# Mutating a nanobody against tubulin-specific chaperone A

The target is tubulin-specific chaperone A from Metschnikowia: MMAPSHLKVHTSALERLMKERTMYLKEVEEGSKQIEEMKLREAESYEIKKQEELVRESQRAIVAVDIKLEKEKKCLSDIILDYDGAESLEAAKDVLKRYEIVFGAR

The starting binder is a nanobody (VHH): QVQLQESGGGLVQAGGSLRLSCAASGSISSFVLATWYRQAPGKQREWVATMSKNVGAIYASSVEGRFTLSRDNAKNTVYLQMNSLKPEDTAVYYCNLDKVTPSYWGQGTQVTVSS

The predicted pose of the binder on its target:
């Protein structure tokens, strides 16, 4: 079994991290809605605090993913700059473009 | 599309305080996260603080206890209260608001803390 290239490994890693970030954002959104519903139906204080803690864990997961995204973005950019192989760079450039939409300061 | 404008930066002596504002041009009632980042010259962007719509903020260890993140939904504005400022807090501060998709960024506001 052949190992995937450096180019493919880091392209896939960056794409996975971006998908994970979207997943955690959805968890935060859904958890926040659940907290609102629990407060309206006067759920026990302990249950609300437990749900709040789960949302905080998802917030922390997003922070952790963002740190990894920055590192992977730098790594993939460096690979592209030095690339002299035969593989297409289109997928790598595509994922970097999508990264800039999320993390580019304008 | 929502546009963000940061304000409230400036020059302050160590130990001083500033309040940064991130004002949105449209409704922000649906955003999931509000985050402040900062970037000093020649350094990578650093996460500072994040809050969700219904859950309190979390902070980087370097600012915890000194900075407070808050929001005013009626004004569509997010605030970063910065107390006990240190020279190492000198940076351009950026506001980021996330819906699940897309993410919105401001242009940044400069904070300079003198010794």
């Amino acid at each position: 079994m052949m190992a995937p290239s450096h180019l493919k490994v880091h392209t896939s890693a960056l794409e996975r991290l971006m998908k994970e970030r979207t997943m955690y954002l959805k968890e935060v959104e859904e958890g926040s809605k659940q907290i609102e519903e629990m407060k309206l139906r006067e759920a026990e204080s302990y249950e609300i605090k437990k749900q709040e803690e789960l949302v905080r864990e998802s917030q922390r997961a997003i922070v952790a993913v963002d740190i990894k995204l920055e590192k992977e973005k730098k790594c993939l950019s460096d690979i592209i700059l030095d690339y002299d192989g035969a593989e297409s760079l289109e997928a790598a450039k595509d994922v970097l473009k999508r990264y800039e939409i999320v993390f580019g300061a304008r | 599309q929502v546009q963000l404008q940061e304000s409230g930066g400036g020059l302050v002596q160590a130990g001083g305080s500033l309040r940064l504002s991130c004002a949105a041009s449209g409704s922000i009632s649906s955003f999931v996260l509000a985050t402040w980042y900062r970037q000093a010259p020649g350094k990578q962007r650093e996460w500072v603080a994040t809050m969700s719509k219904n859950v309190g903020a979390i902070y980087a260890s370097s600012v915890e206890g000194r900075f407070t993140l808050s929001r005013d939904n009626a004004k569509n504005t997010v605030y970063l209260q910065m107390n006990s400022l240190k020279p190492e807090d000198t940076a351009v501060y950026y506001c980021n608001l996330d819906k699940v998709t897309p993410s919105y960024w401001g242009q940044g506001t400069q904070v300079t803390v003198s010794s």

The site is mostly helical, with hydrophobic target residues such as L25, V28, I62 and V63 set among charged and polar ones. The nanobody meets it with all three CDR loops and part of its framework. Residues are numbered sequentially along each chain, not by an antibody scheme.

All structures and outcomes here are computed predictions, untested by experiment. Each step mutates the parent, meaning the best design so far.

## 1. N54->L

In CDR2, binder N54 rests against target S32 and E36 and hydrogen-bonds to the S32 backbone. Would N54->L tighten or loosen the predicted grip?

Loosen it, so the parent stays. Leucine touches the same residues without that hydrogen bond, while binder S103 gains a backbone bond to target V102. A greasy side chain probably suits these polar neighbors poorly.

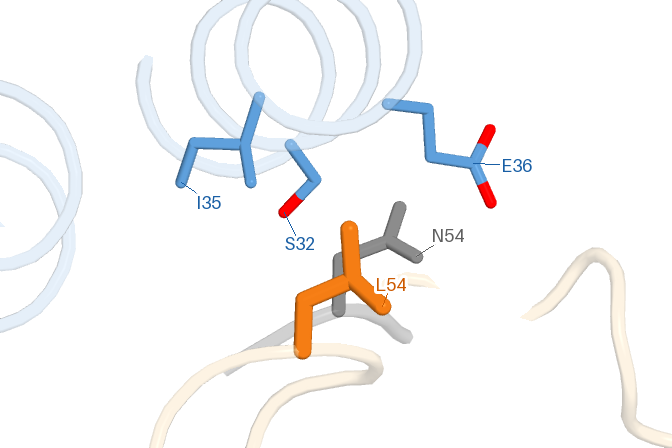
N54->L beside target S32, I35 and E36, with the old side chain gray, the new one orange and target residues blue. Here and below, any dashes link polar atoms that lie close in one sampled model; the description keeps to bonds found in a majority of the models.

## 2. I58->V

Binder I58, in CDR2, lies against target Q59 and R60. Does I58->V make this a weaker binder?

Yes, it is predicted to be weaker, and isoleucine stays. Valine touches target R56 and R60 but leaves Q59. The longer isoleucine may better cover the aliphatic stems of these polar side chains.

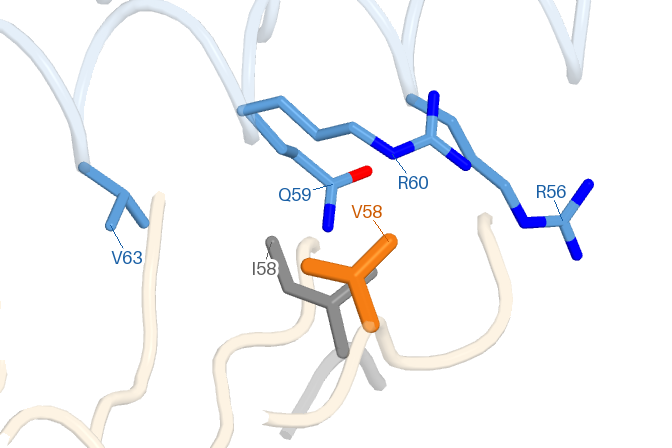
I58->V with target R56, Q59, R60 and V63.

## 3. S103->D

In CDR3, binder S103 touches target V102 and hydrogen-bonds to its backbone. Were the binder to carry S103->D, how would it fare against the parent?

Likely far worse, and the mutation is dropped. The variant cannot be placed reliably on the target, so its contacts are unknown. One possible cause is that aspartate brings negative charge near backbone carbonyls at a helix end, where serine can donate a hydrogen bond.

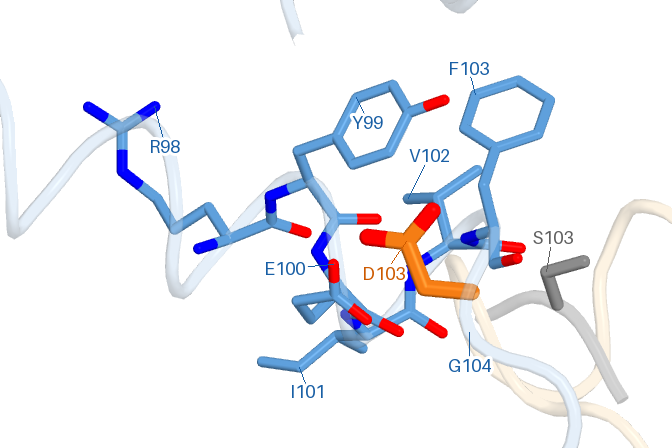
S103->D laid onto the parent's pose, near target I101, V102, F103 and G104.

## 4. S52->L

Binder S52, in CDR2, only grazes target V28, S32, V55 and Q59. Which direction does predicted binding move with S52->L?

Sharply downward, so serine stays. No dependable binding arrangement emerges from which to read contacts. Light contact need not mean spare room, and leucine may be too large for this gap.

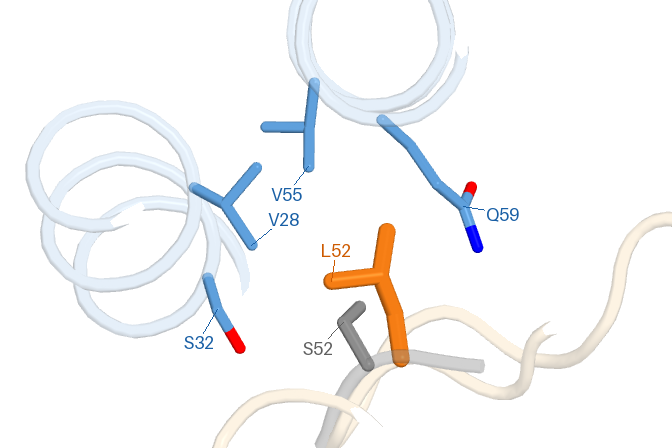
S52->L among target V28, S32, V55 and Q59.

## 5. N54->Q

Binder N54 contacts target S32 and E36, with a hydrogen bond to the S32 backbone. Would N54->Q tighten or loosen the modelled grip?

Neither, likely, and the parent is unchanged. Glutamine gives up the hydrogen bond, keeps both neighbors and reaches target I35. This suggests that the bond is dispensable and that leucine's trouble lies more in its hydrophobicity or shape.

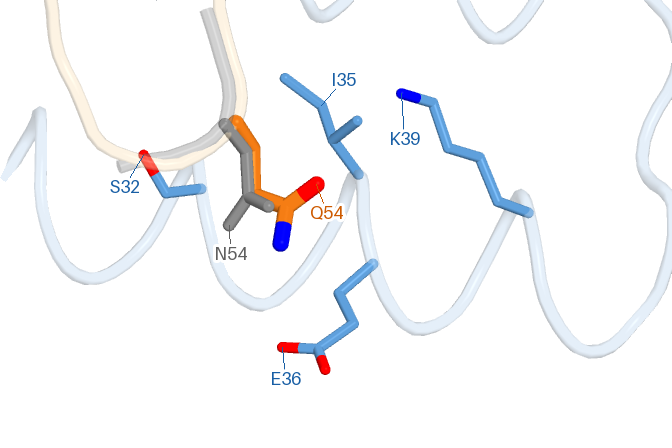
N54->Q with target S32, I35, E36 and K39.

## 6. S52->Y

S52->Y puts an aromatic ring where the binder's serine skims target V28, S32, V55 and Q59. Does it weaken the binder?

Yes, predicted binding is far weaker, and the mutation is discarded. Tyrosine presses on target V28, E29, S32 and Q59, but binder V32 loses target V28 and E29, and binder N54 loses its bond to target S32. New contacts from binder S103 and W105 do not compensate. The ring seems to crowd its neighbors off the helix.

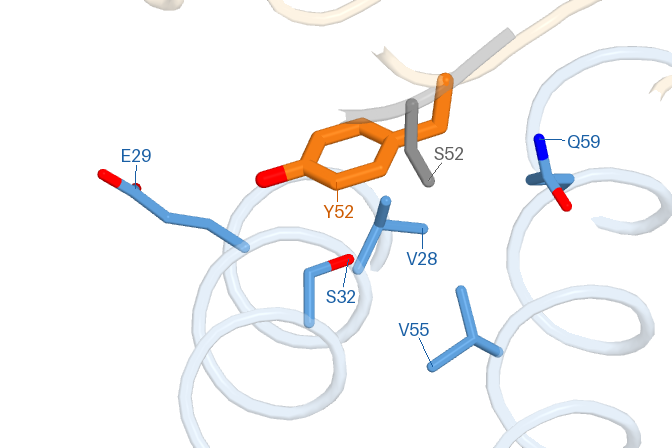
S52->Y among target V28, E29, S32, V55 and Q59.

## 7. V100->Y

Binder V100, in CDR3, leans on target K26. How would a binder carrying V100->Y compare with the parent?

Likely on par, so valine stays. Tyrosine spreads over target T22, L25, K26 and E29 and hydrogen-bonds to E29. Elsewhere, the backbone of binder S52 gains a bond to target Q59, while binder Y37 loses its bond to target D66. The gains and the loss may cancel.

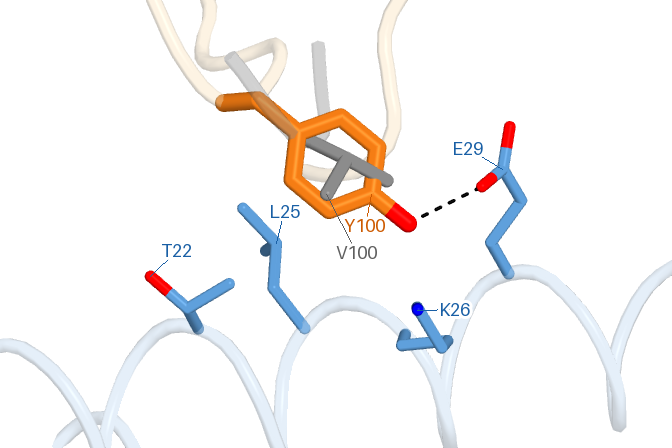
V100->Y along target T22, L25, K26 and E29.

## 8. V32->E

In CDR1, binder V32 nestles against target L25, V28 and E29. Which way does computed binding move with V32->E?

Downward, and the parent stands. Glutamate keeps target V28 and E29 and hydrogen-bonds to target S32, but loses L25. It probably sacrifices useful hydrophobic contact while placing a negative charge beside that of E29.

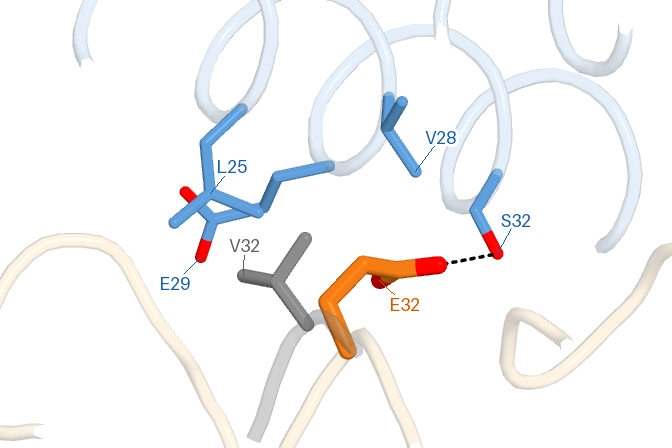
V32->E with target L25, V28, E29 and S32.

## 9. S52->T

Binder S52 sits just within reach of target V28, S32, V55 and Q59. Would S52->T tighten or loosen the expected grip?

Neither, likely, so it is not adopted. Threonine settles against target V28 and Q59, while binder N54 loses its bond to the target S32 backbone. The gap apparently accepts an extra methyl group, though not the bulk of leucine or tyrosine.

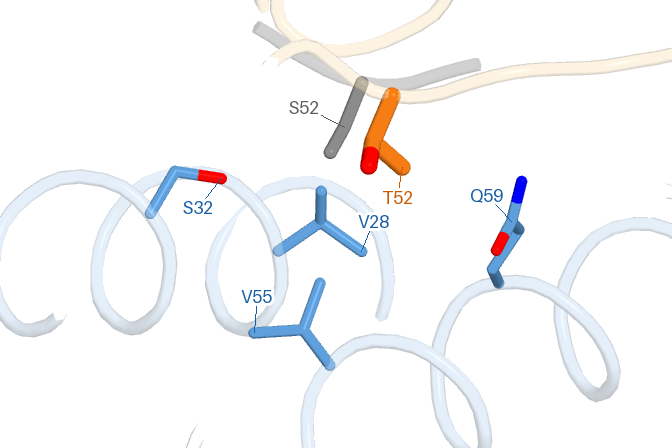
S52->T among target V28, S32, V55 and Q59.

## 10. V32->N

V32->N puts a neutral amide where the binder's valine meets target L25, V28 and E29. Does it make a weaker binder?

Yes, by prediction, and valine is retained. Asparagine holds only target E29, although binder S52 gains contact with target Q59. Both polar replacements lose target L25, which points to a need for hydrophobic contact here, beyond simply avoiding charge.

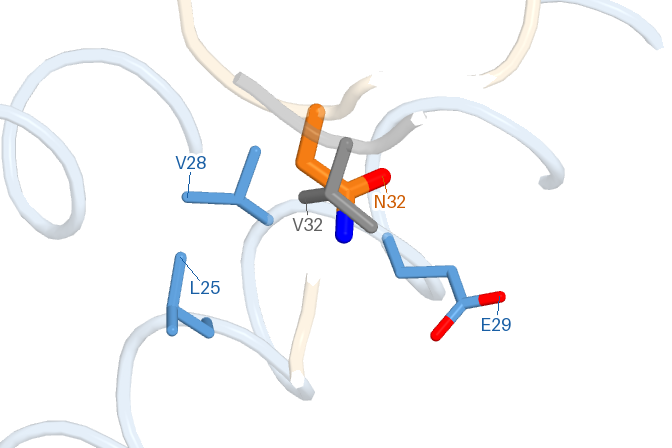
V32->N with target L25, V28 and E29.

## 11. K53->P

Binder K53, in CDR2, merely brushes target E36. Were the binder to carry K53->P, how would it fare?

Likely better than the parent, and this variant takes its place. The backbone at P53 hydrogen-bonds to target S32, while binder N54 loses its own bond to that residue. Binder framework residues R45 and W105 also gain contact with target R106. Proline restricts backbone motion and may hold the loop in a shape that suits the helix.

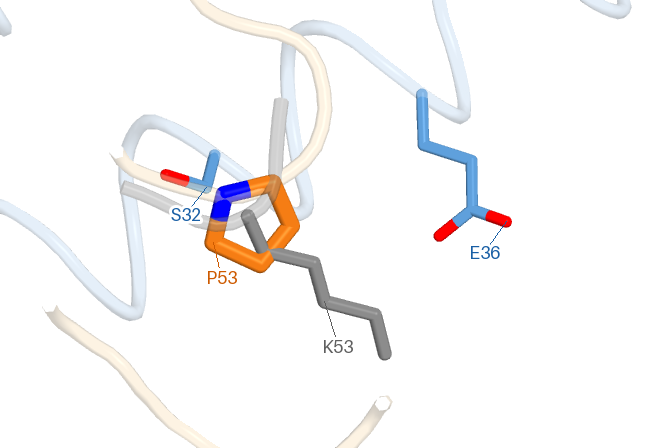
K53->P near target S32 and E36.

## 12. N54->G

In the new parent, binder N54 touches target I35 and E36, and its backbone hydrogen-bonds to target K39. Which direction does predicted binding move with N54->G?

Nowhere; it stays flat, and asparagine remains. Glycine keeps the K39 bond but sheds the I35 and E36 contacts, and binder R45 and W105 leave target R106. The side chain at 54 appears to contribute little.

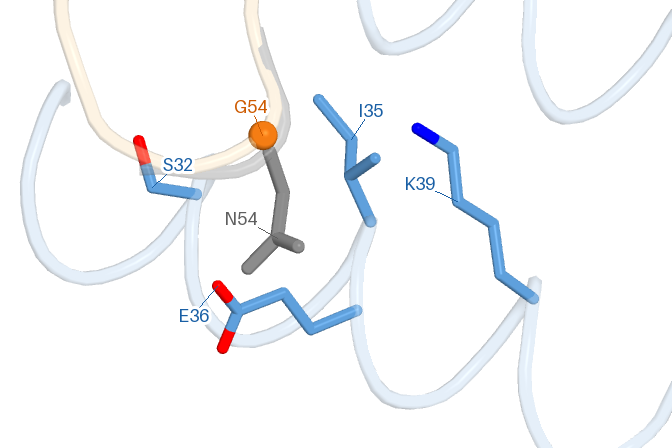
N54->G with target S32, I35, E36 and K39.

## 13. D98->Y

Binder D98, in CDR3, forms a salt bridge with target R21. Would D98->Y tighten or loosen the computed grip?

Loosen it, so the mutation is set aside. Tyrosine trades the bridge for contact with target L25, while binder V100 loses target K26 and binder R45 loses target R106. Those wider losses suggest that the large ring disturbs how the binder sits.

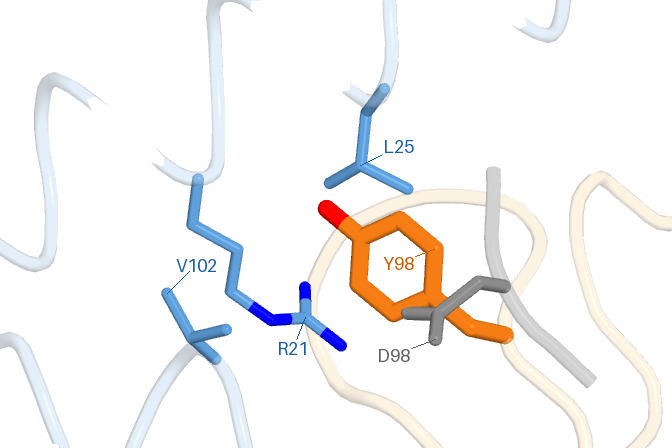
D98->Y with target R21, L25 and V102.

## 14. D98->S

D98->S replaces the binder's salt-bridge partner for target R21 with a small, neutral residue. Does it make this a weaker binder?

No, a stronger one by prediction, and it joins P53 in the parent. Serine hardly reaches R21, and binder W105 gains contact with target G104. These contacts explain little. The bridge may not repay the cost of stripping water from aspartate, a cost serine reduces without adding tyrosine's bulk.

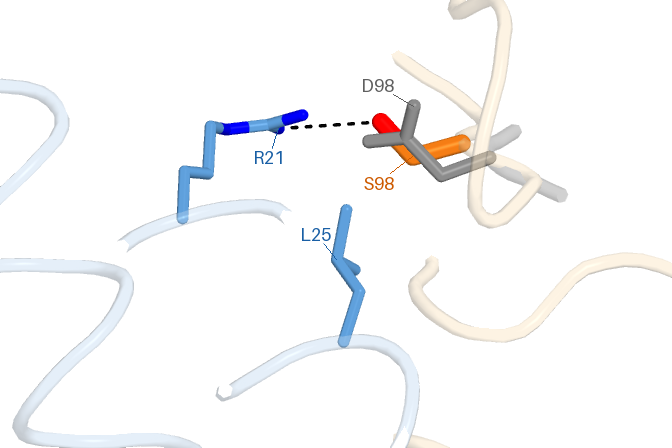
D98->S near target R21 and L25.

## 15. N54->G

With P53 and S98 both in place, binder N54 lies against target I35 and E36. How would N54->G fare relative to this parent?

Likely on par, and it is not carried forward. Glycine exchanges those contacts for a backbone hydrogen bond to target K39. In this background too, the side chain seems optional.

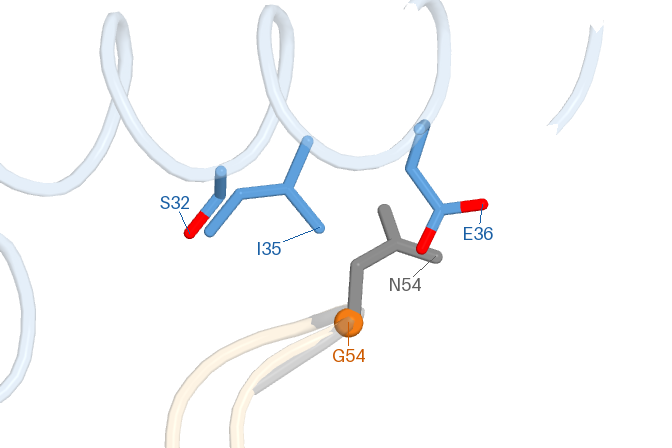
N54->G beside target S32, I35 and E36.

## 16. V55->S

Binder V55, in CDR2, rests on the target's own V55. Which way does modelled binding move with V55->S?

Downward, so the parent stays. Serine touches target E52 and V55, hydrogen-bonds to target Q59, and bonds through its backbone to target R56. Binder P53 loses its bond to target S32, while binder N54 regains one there and leaves target E36. The added polar bonds probably cannot replace a snug hydrophobic pairing and the loop position it supports.

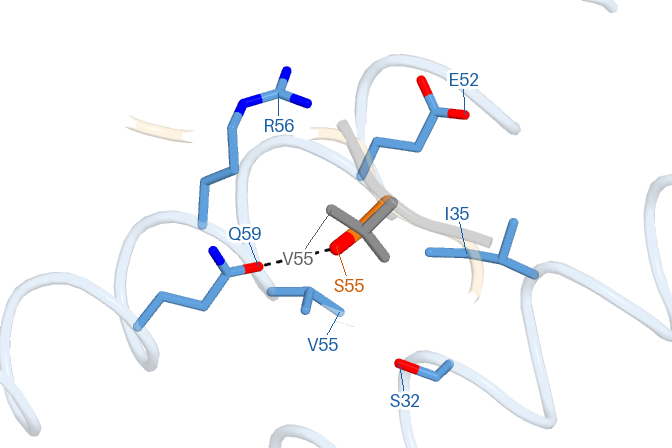
V55->S with target S32, E52, V55, R56 and Q59.

## 17. M51->Q

Binder M51, in CDR2, makes only glancing contact with target Q59. Would M51->Q tighten or loosen the predicted grip?

Neither, likely, and methionine is kept. Glutamine's contact with Q59 is just as faint, so this position seems to have little direct role at the interface.

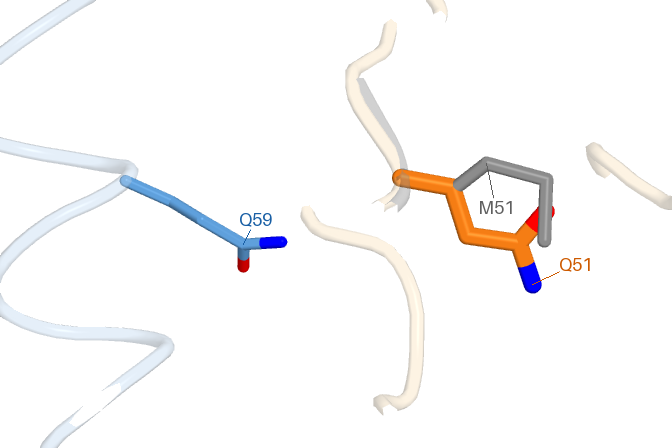
M51->Q near target Q59.

## 18. V55->W

V55->W greatly enlarges the binder side chain that meets target V55. Does it make a weaker binder?

Yes, it is expected to be weaker, and valine stays. Tryptophan reaches target I35, E52 and V55, but binder P53 loses its bond to target S32. Both replacements at 55 lose that bond, suggesting that a compact hydrophobic residue helps seat CDR2.

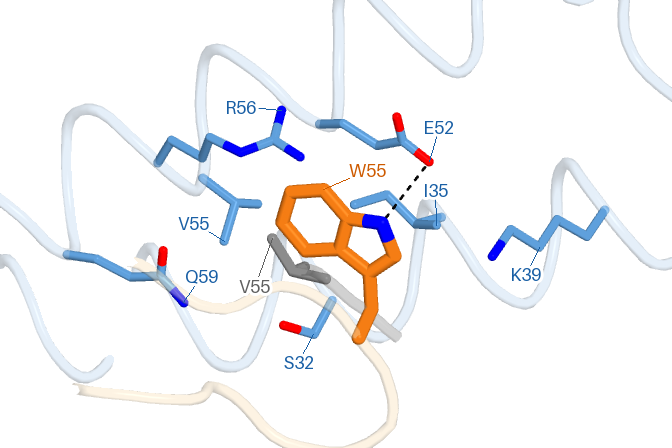
V55->W with target S32, I35, E52 and V55.

## What does this target want from a binder?

The best design carries K53->P/D98->S and is predicted to bind far better than the start: QVQLQESGGGLVQAGGSLRLSCAASGSISSFVLATWYRQAPGKQREWVATMSPNVGAIYASSVEGRFTLSRDNAKNTVYLQMNSLKPEDTAVYYCNLSKVTPSYWGQGTQVTVSS

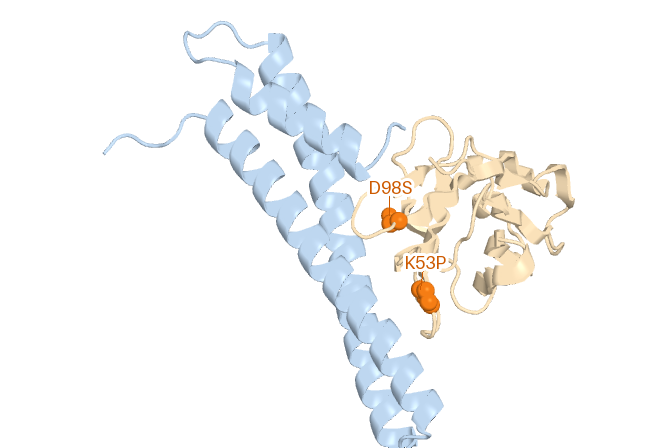
The whole final complex, with the target pale blue, the binder pale orange and the side chains changed by K53->P/D98->S as orange spheres.

The predictions favor aliphatic side chains against the helices: binder V32 on target L25, V28 and E29, binder V55 on target V55, and binder I58 along target R56, Q59 and R60. Binder L33 and W47 add hydrophobic contact with target L25, I62 and V63, though no step tests them.

In the binder's loops, they favor proline at 53, a small residue at 52 beside target Q59, and serine at 98, even at the price of a salt bridge. Binder S103 and W105 hydrogen-bond to the target backbone around V102 and F103, while binder R45, Y94 and W105 meet target R106. Binder positions 51, 54 and 100 accept some changes without benefit.

The predictions argue most strongly against bulk at binder position 52 and aspartate at 103. They also disfavor polar residues at 32, serine or tryptophan at 55, leucine at 54, valine at 58 and tyrosine at 98. On this surface, extra contacts seem to matter less than side chains that let their neighbors stay seated.